Side-chain changes in an antibody Fv modeled against an Archangium carrier domain

The starting design was an antibody Fv, a pair of heavy-chain and light-chain variable domains, modeled against a carrier domain-containing protein from Archangium. All structures and effects on binding described here were computed, and none was tested by experiment.

Target sequence: MSARSTEDIQRWLVERVAGFLELTPTDIDVRAPFQHYGLDSMEQLRVIGELETWLQRELDETLLRQYPTIESVAAFLSKAA

Starting design: VH: QVQLVQSGAEVKKPGSSVKVSCKASGGTFSKSRISWVRQAPGQGLEWMGWIDPFVDYANYAQKFQGRVIITADESSNTAYMELNSLKSEDTAVYYCAKGDQVESGDKISPPNLDFEIWGQGTMVTVSS VL: DIVLTQTPLSLPVSLGDQASISCRSSQSLLDSNGNNYLHWYLQKPGQSPKLLIYKGSNRASGVPDRFSGSGSGTDFTLKISRVEAEDLGVYFCSQTLPGSPYTFGAGTKLELK

Residues are numbered sequentially along each chain, without a standard antibody scheme. The heavy-chain CDR-H3 loop lay along the target loop from R57 to D60. Heavy-chain I108 paired its backbone with those of target E58 and D60 and rested against R57, L59 and F76, while heavy-chain P110 sat among target D60, L63, Q66, Y67 and F76.

In CDR-H2, heavy-chain D52, V55 and Y57 gathered around target Y67, and heavy-chain F54 met target K79. Heavy-chain R33, in CDR-H1, hydrogen-bonded to target Q66. Light-chain S32 and N33 hydrogen-bonded to target E61 and D60, respectively, and light-chain P98 touched target T62, R65 and Q66. This design was the first baseline, meaning the best design so far, from which each variant was made and against which it was judged.

1. The heavy-chain V55→E variant was assessed, and the predicted verdict was strongly detrimental. In CDR-H2, valine had nestled against target Y67, S72, A75 and F76. With glutamate, the complex could not be modeled with confidence, so no new contacts could be assigned. A likely cause was the cost of stripping water from a carboxylate to place it on a largely nonpolar patch. Valine was retained.

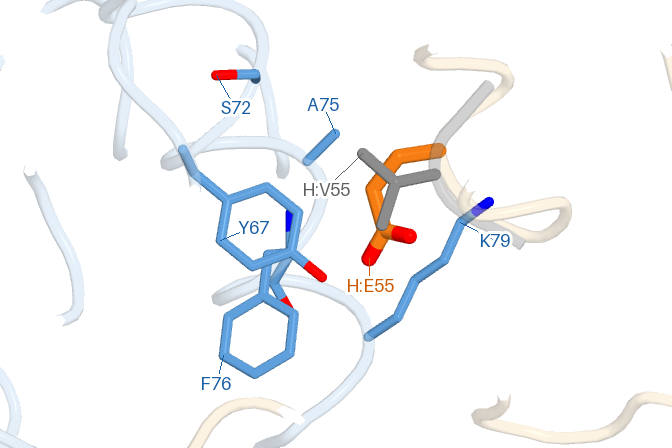
Heavy-chain V55→E is shown with the old side chain in gray, the new one in orange, and target Y67, S72, A75, F76 and K79 in blue. Each close-up shows one of several predicted models, with close polar atoms joined by dashes; the text follows the consensus of the predictions, so the two can differ.

2. On a quick look, heavy-chain V102→R seemed neutral for predicted binding. Neither valine nor arginine made a lasting contact with the target from this CDR-H3 position, so the added length and positive charge apparently found no partner. The baseline was unchanged.

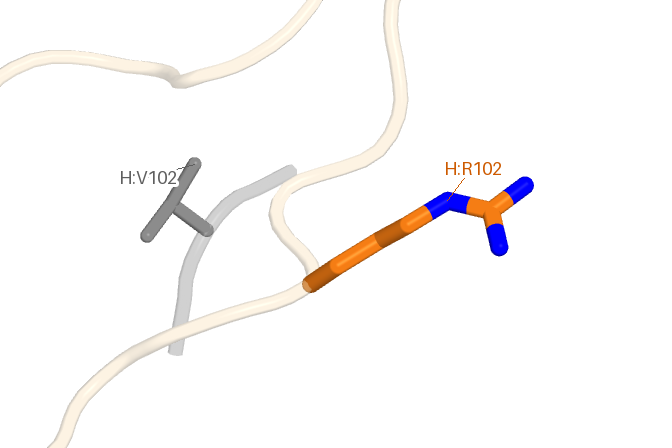
Heavy-chain V102→R is shown with no target residue near enough to draw.

3. The binder was modified through heavy-chain P111→V, and its computed affinity held steady. This CDR-H3 proline had only grazed target Q66 and Y67, and valine made no consistent contact. Proline restricts the backbone, but neither that restraint nor the glancing contacts appeared necessary here. The mutation was not carried forward.

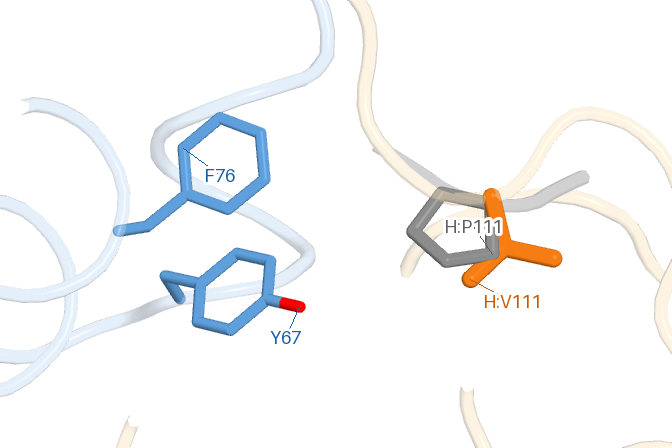
Heavy-chain P111→V is shown beside target Y67 and F76.

4. For the heavy-chain N112→D variant, the computed verdict was beneficial. Neither the amide nor the carboxylate held a contact with the target from this CDR-H3 position. The new contacts arose elsewhere: light-chain D31 formed a salt bridge with target R65, while also approaching the like-charged target E61, and light-chain N33 gained a backbone hydrogen bond to E61. The added charge may have shifted how the loops settled, although the contacts did not establish a cause. This variant became the baseline.

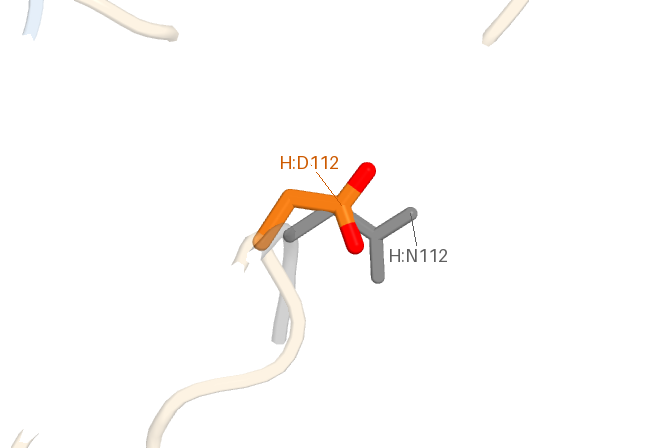
Heavy-chain N112→D is shown with no target residue within drawing range.

5. At first pass, heavy-chain F54→V appeared to help modeled binding. In CDR-H2, phenylalanine had leaned on K79, in a target helix, and made a backbone hydrogen bond to it. Valine kept the packing without the hydrogen bond, and heavy-chain Y57 recovered the contact with target Y67 seen in the starting design. A compact, branched side chain may have let the loop seat more comfortably than a ring did. The mutation joined heavy-chain N112→D in the baseline.

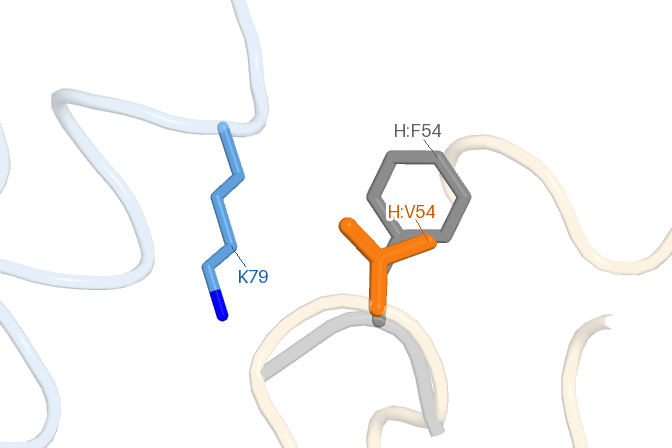
Heavy-chain F54→V is shown beside target K79.

6. With heavy-chain D106→N, the binder's expected affinity stayed level. Aspartate and asparagine each made a backbone hydrogen bond from CDR-H3 to target R57. Since the bond survived the loss of the negative charge, that charge seemed to contribute little, despite the nearby arginine. The baseline kept aspartate.

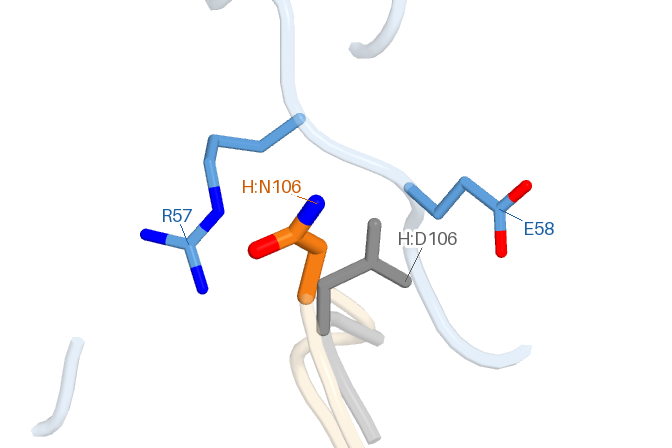
Heavy-chain D106→N is shown with target R57 and E58.

7. Heavy-chain V102→R was assessed again, now on the updated baseline, and the predicted verdict was inconsequential. Valine still had no stable contact, whereas arginine just brushed target A80. So light a touch on a small, uncharged residue probably offered arginine little, and the mutation was set aside.

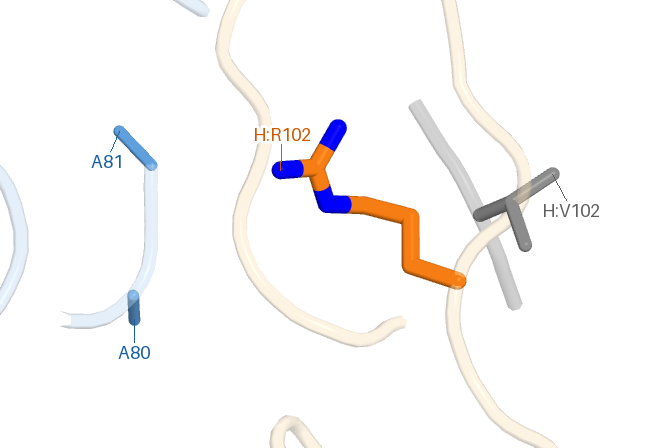
Heavy-chain V102→R is shown with target A80 and A81.

8. A look at heavy-chain V55→W suggested severe harm to predicted binding. Of valine's partners on the target, Y67, S72, A75 and F76, tryptophan kept only A75, and it also lay against E71. The indole was presumably too large for the space valine had filled, so hydrophobic character alone did not seem sufficient. Valine stayed.

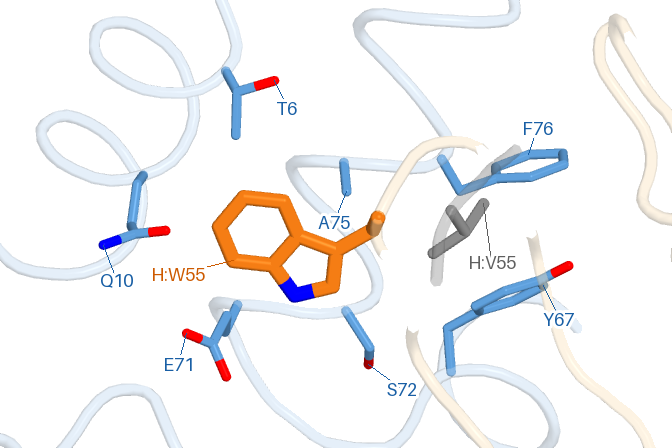
Heavy-chain V55→W is shown among target residues including Y67, E71, S72, A75 and F76.

9. The binder was altered through heavy-chain Y57→R, and its computed affinity fell sharply. The CDR-H2 tyrosine had rested on target Y67, P68 and S72, but the arginine variant gave no reliable bound arrangement. An aromatic ring offers a broad face to a proline or another tyrosine, which a flexible, charged side chain probably could not reproduce. The baseline stood.

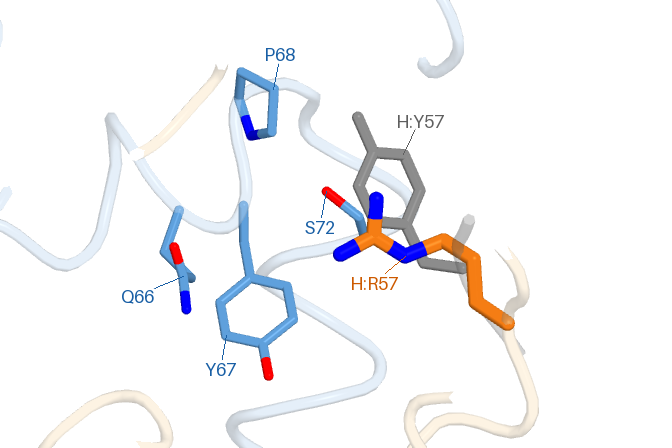
Heavy-chain Y57→R is shown with target Q66, Y67, P68 and S72.

10. The modeled verdict on heavy-chain S109→H was that it made little difference. Serine, in CDR-H3, had both touched target D60 and hydrogen-bonded to it. Histidine preserved the packing but lost the bond, while light-chain N33 gained a hydrogen bond to the same aspartate. One donor may have compensated for the other. Serine was retained.

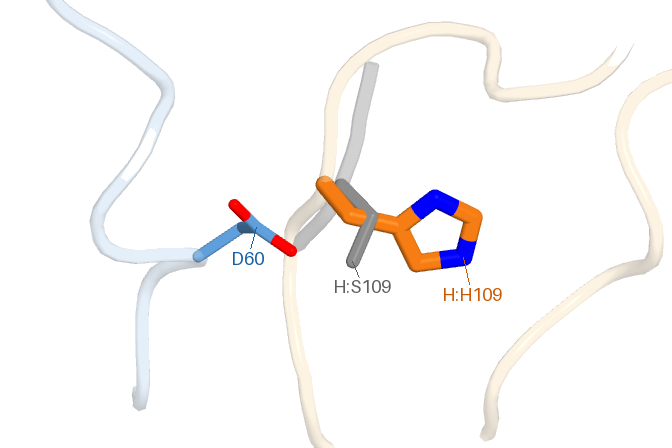
Heavy-chain S109→H is shown beside target D60.

11. On inspection, light-chain N33→S seemed to leave predicted binding about the same. The CDR-L1 asparagine had lain against target E61 and made a backbone hydrogen bond to it, whereas the shorter serine had no persistent contact. Light-chain D31 also lost both its salt bridge to target R65 and its proximity to E61. Either these contacts were worth little, or lost attraction was balanced by relieved repulsion. The mutation was not adopted.

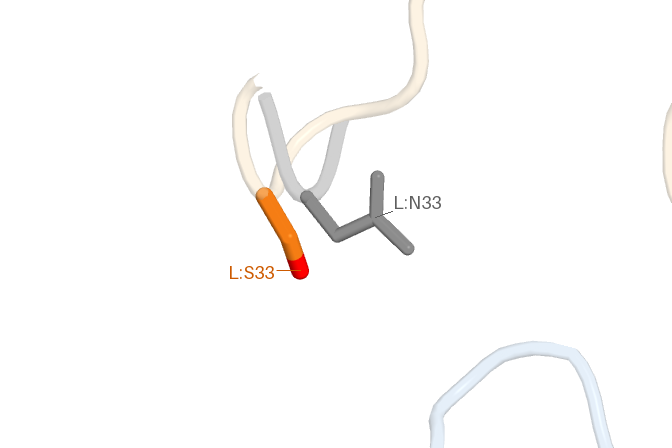
Light-chain N33→S is shown with the old binder laid onto the new pose and no target residue close enough to draw.

12. When heavy-chain Y57→L was introduced, expected affinity dropped steeply. Leucine only skimmed target Y67 and S72 and did not reach P68, all of which tyrosine had covered. Heavy-chain W50 also lost its contact with target Y67. Together with the arginine result, this suggested that the position depended on the reach and flat shape of the ring, which may also have supported neighboring contacts. Tyrosine stayed in the baseline.

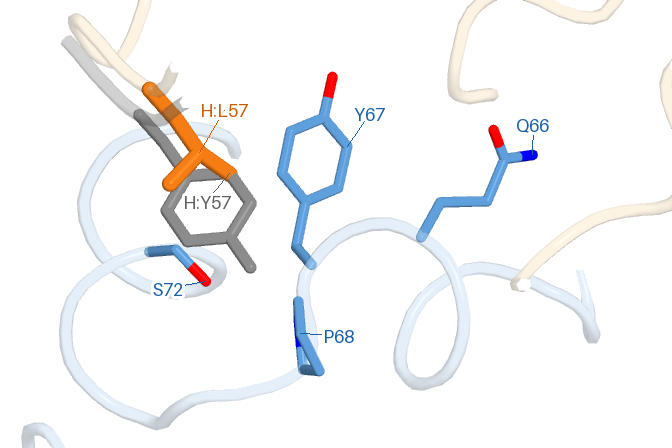
Heavy-chain Y57→L is shown with target Q66, Y67, P68 and S72.

13. The heavy-chain V54→I variant was evaluated, and the computed verdict was neutral. Isoleucine kept valine's contact with target K79 and extended to A80, while light-chain N33 lost its backbone hydrogen bond to target E61. The two beta-branched side chains appeared to suit this site about equally, and the baseline kept valine.

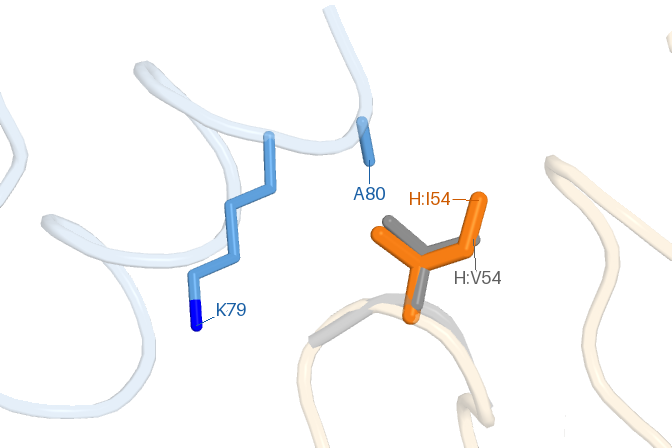
Heavy-chain V54→I is shown beside target K79 and A80.

14. A pass over heavy-chain V55→Y indicated a large loss in modeled binding. Tyrosine lay against target F76 and K79, giving up valine's contacts with Y67, S72 and A75. Like tryptophan, it seemed unable to fit where valine sat. Glutamate, tryptophan and tyrosine are all longer than valine, so a tight limit on size could account for all three results. The variant was discarded.

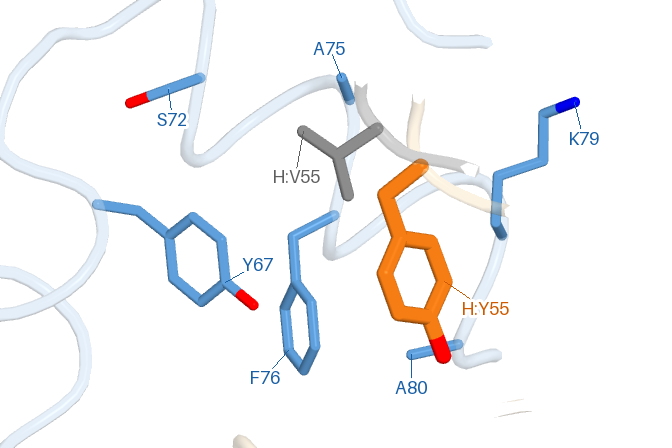
Heavy-chain V55→Y is shown with target Y67, S72, A75, F76, K79 and A80.

15. The binder was changed through light-chain D31→I, and its predicted affinity scarcely moved. The CDR-L1 aspartate had formed a salt bridge with target R65 while lying near the negative charge of target E61. Isoleucine removed both interactions and rested against E61 instead. Light-chain P98 gained packing with target R65, and light-chain N33 lost its backbone hydrogen bond to target E61. The gains and losses plausibly canceled, and aspartate was retained.

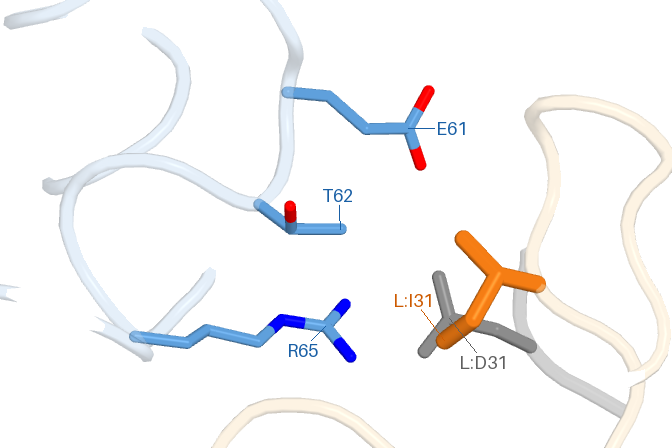
Light-chain D31→I is shown with target E61, T62 and R65.

16. For heavy-chain V54→Y, the predicted verdict was detrimental. Tyrosine touched target K79, as valine had, and restored the backbone hydrogen bond once made by phenylalanine, so the contacts alone did not explain the loss. Both aromatic residues fared worse than valine, while isoleucine matched it, which suggested that side-chain shape mattered more than that bond. The baseline was unchanged.

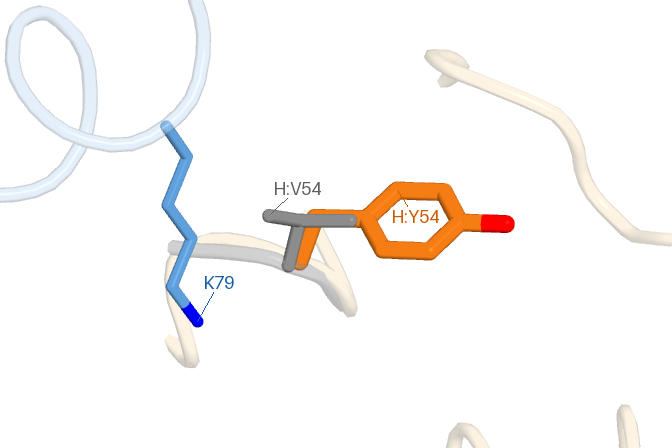
Heavy-chain V54→Y is shown beside target K79.

The best design overall carried heavy-chain F54→V + N112→D. It was predicted to bind better than the starting design, and its interface was modeled with confidence.

Final design: VH: QVQLVQSGAEVKKPGSSVKVSCKASGGTFSKSRISWVRQAPGQGLEWMGWIDPVVDYANYAQKFQGRVIITADESSNTAYMELNSLKSEDTAVYYCAKGDQVESGDKISPPDLDFEIWGQGTMVTVSS VL: DIVLTQTPLSLPVSLGDQASISCRSSQSLLDSNGNNYLHWYLQKPGQSPKLLIYKGSNRASGVPDRFSGSGSGTDFTLKISRVEAEDLGVYFCSQTLPGSPYTFGAGTKLELK

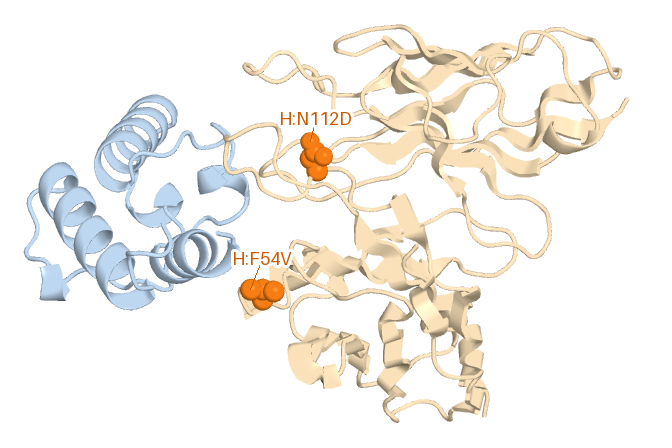
The whole final complex is shown with the target in pale blue, the binder in pale orange, and the side chains from heavy-chain F54→V + N112→D as orange spheres.

Above all, the predictions favored a close fit between CDR-H2 and the target surface formed by Y67, P68 and the helix from S72 to K79. That meant a small, nonpolar valine at heavy-chain position 55, a tyrosine ring at 57, and a branched aliphatic residue, valine or isoleucine, at 54. They also favored aspartate over asparagine at heavy-chain 112, apparently for an indirect reason. The final interface further rested on heavy-chain W50 and D52 at target Y67, heavy-chain R33 at target Q66, and heavy-chain K107, I108 and P110 around target D60, but these positions were never varied, so their preferences remained unknown.

The mutations tried at heavy-chain 102, 106, 109 and 111 and at light-chain 31 and 33 were tolerated without predicted gain, even where a hydrogen bond or salt bridge was lost. The choices to avoid, by these predictions, all lay in CDR-H2: glutamate or a bulky ring at heavy-chain 55, arginine or leucine in place of the tyrosine at 57, and, less severely, an aromatic side chain at 54.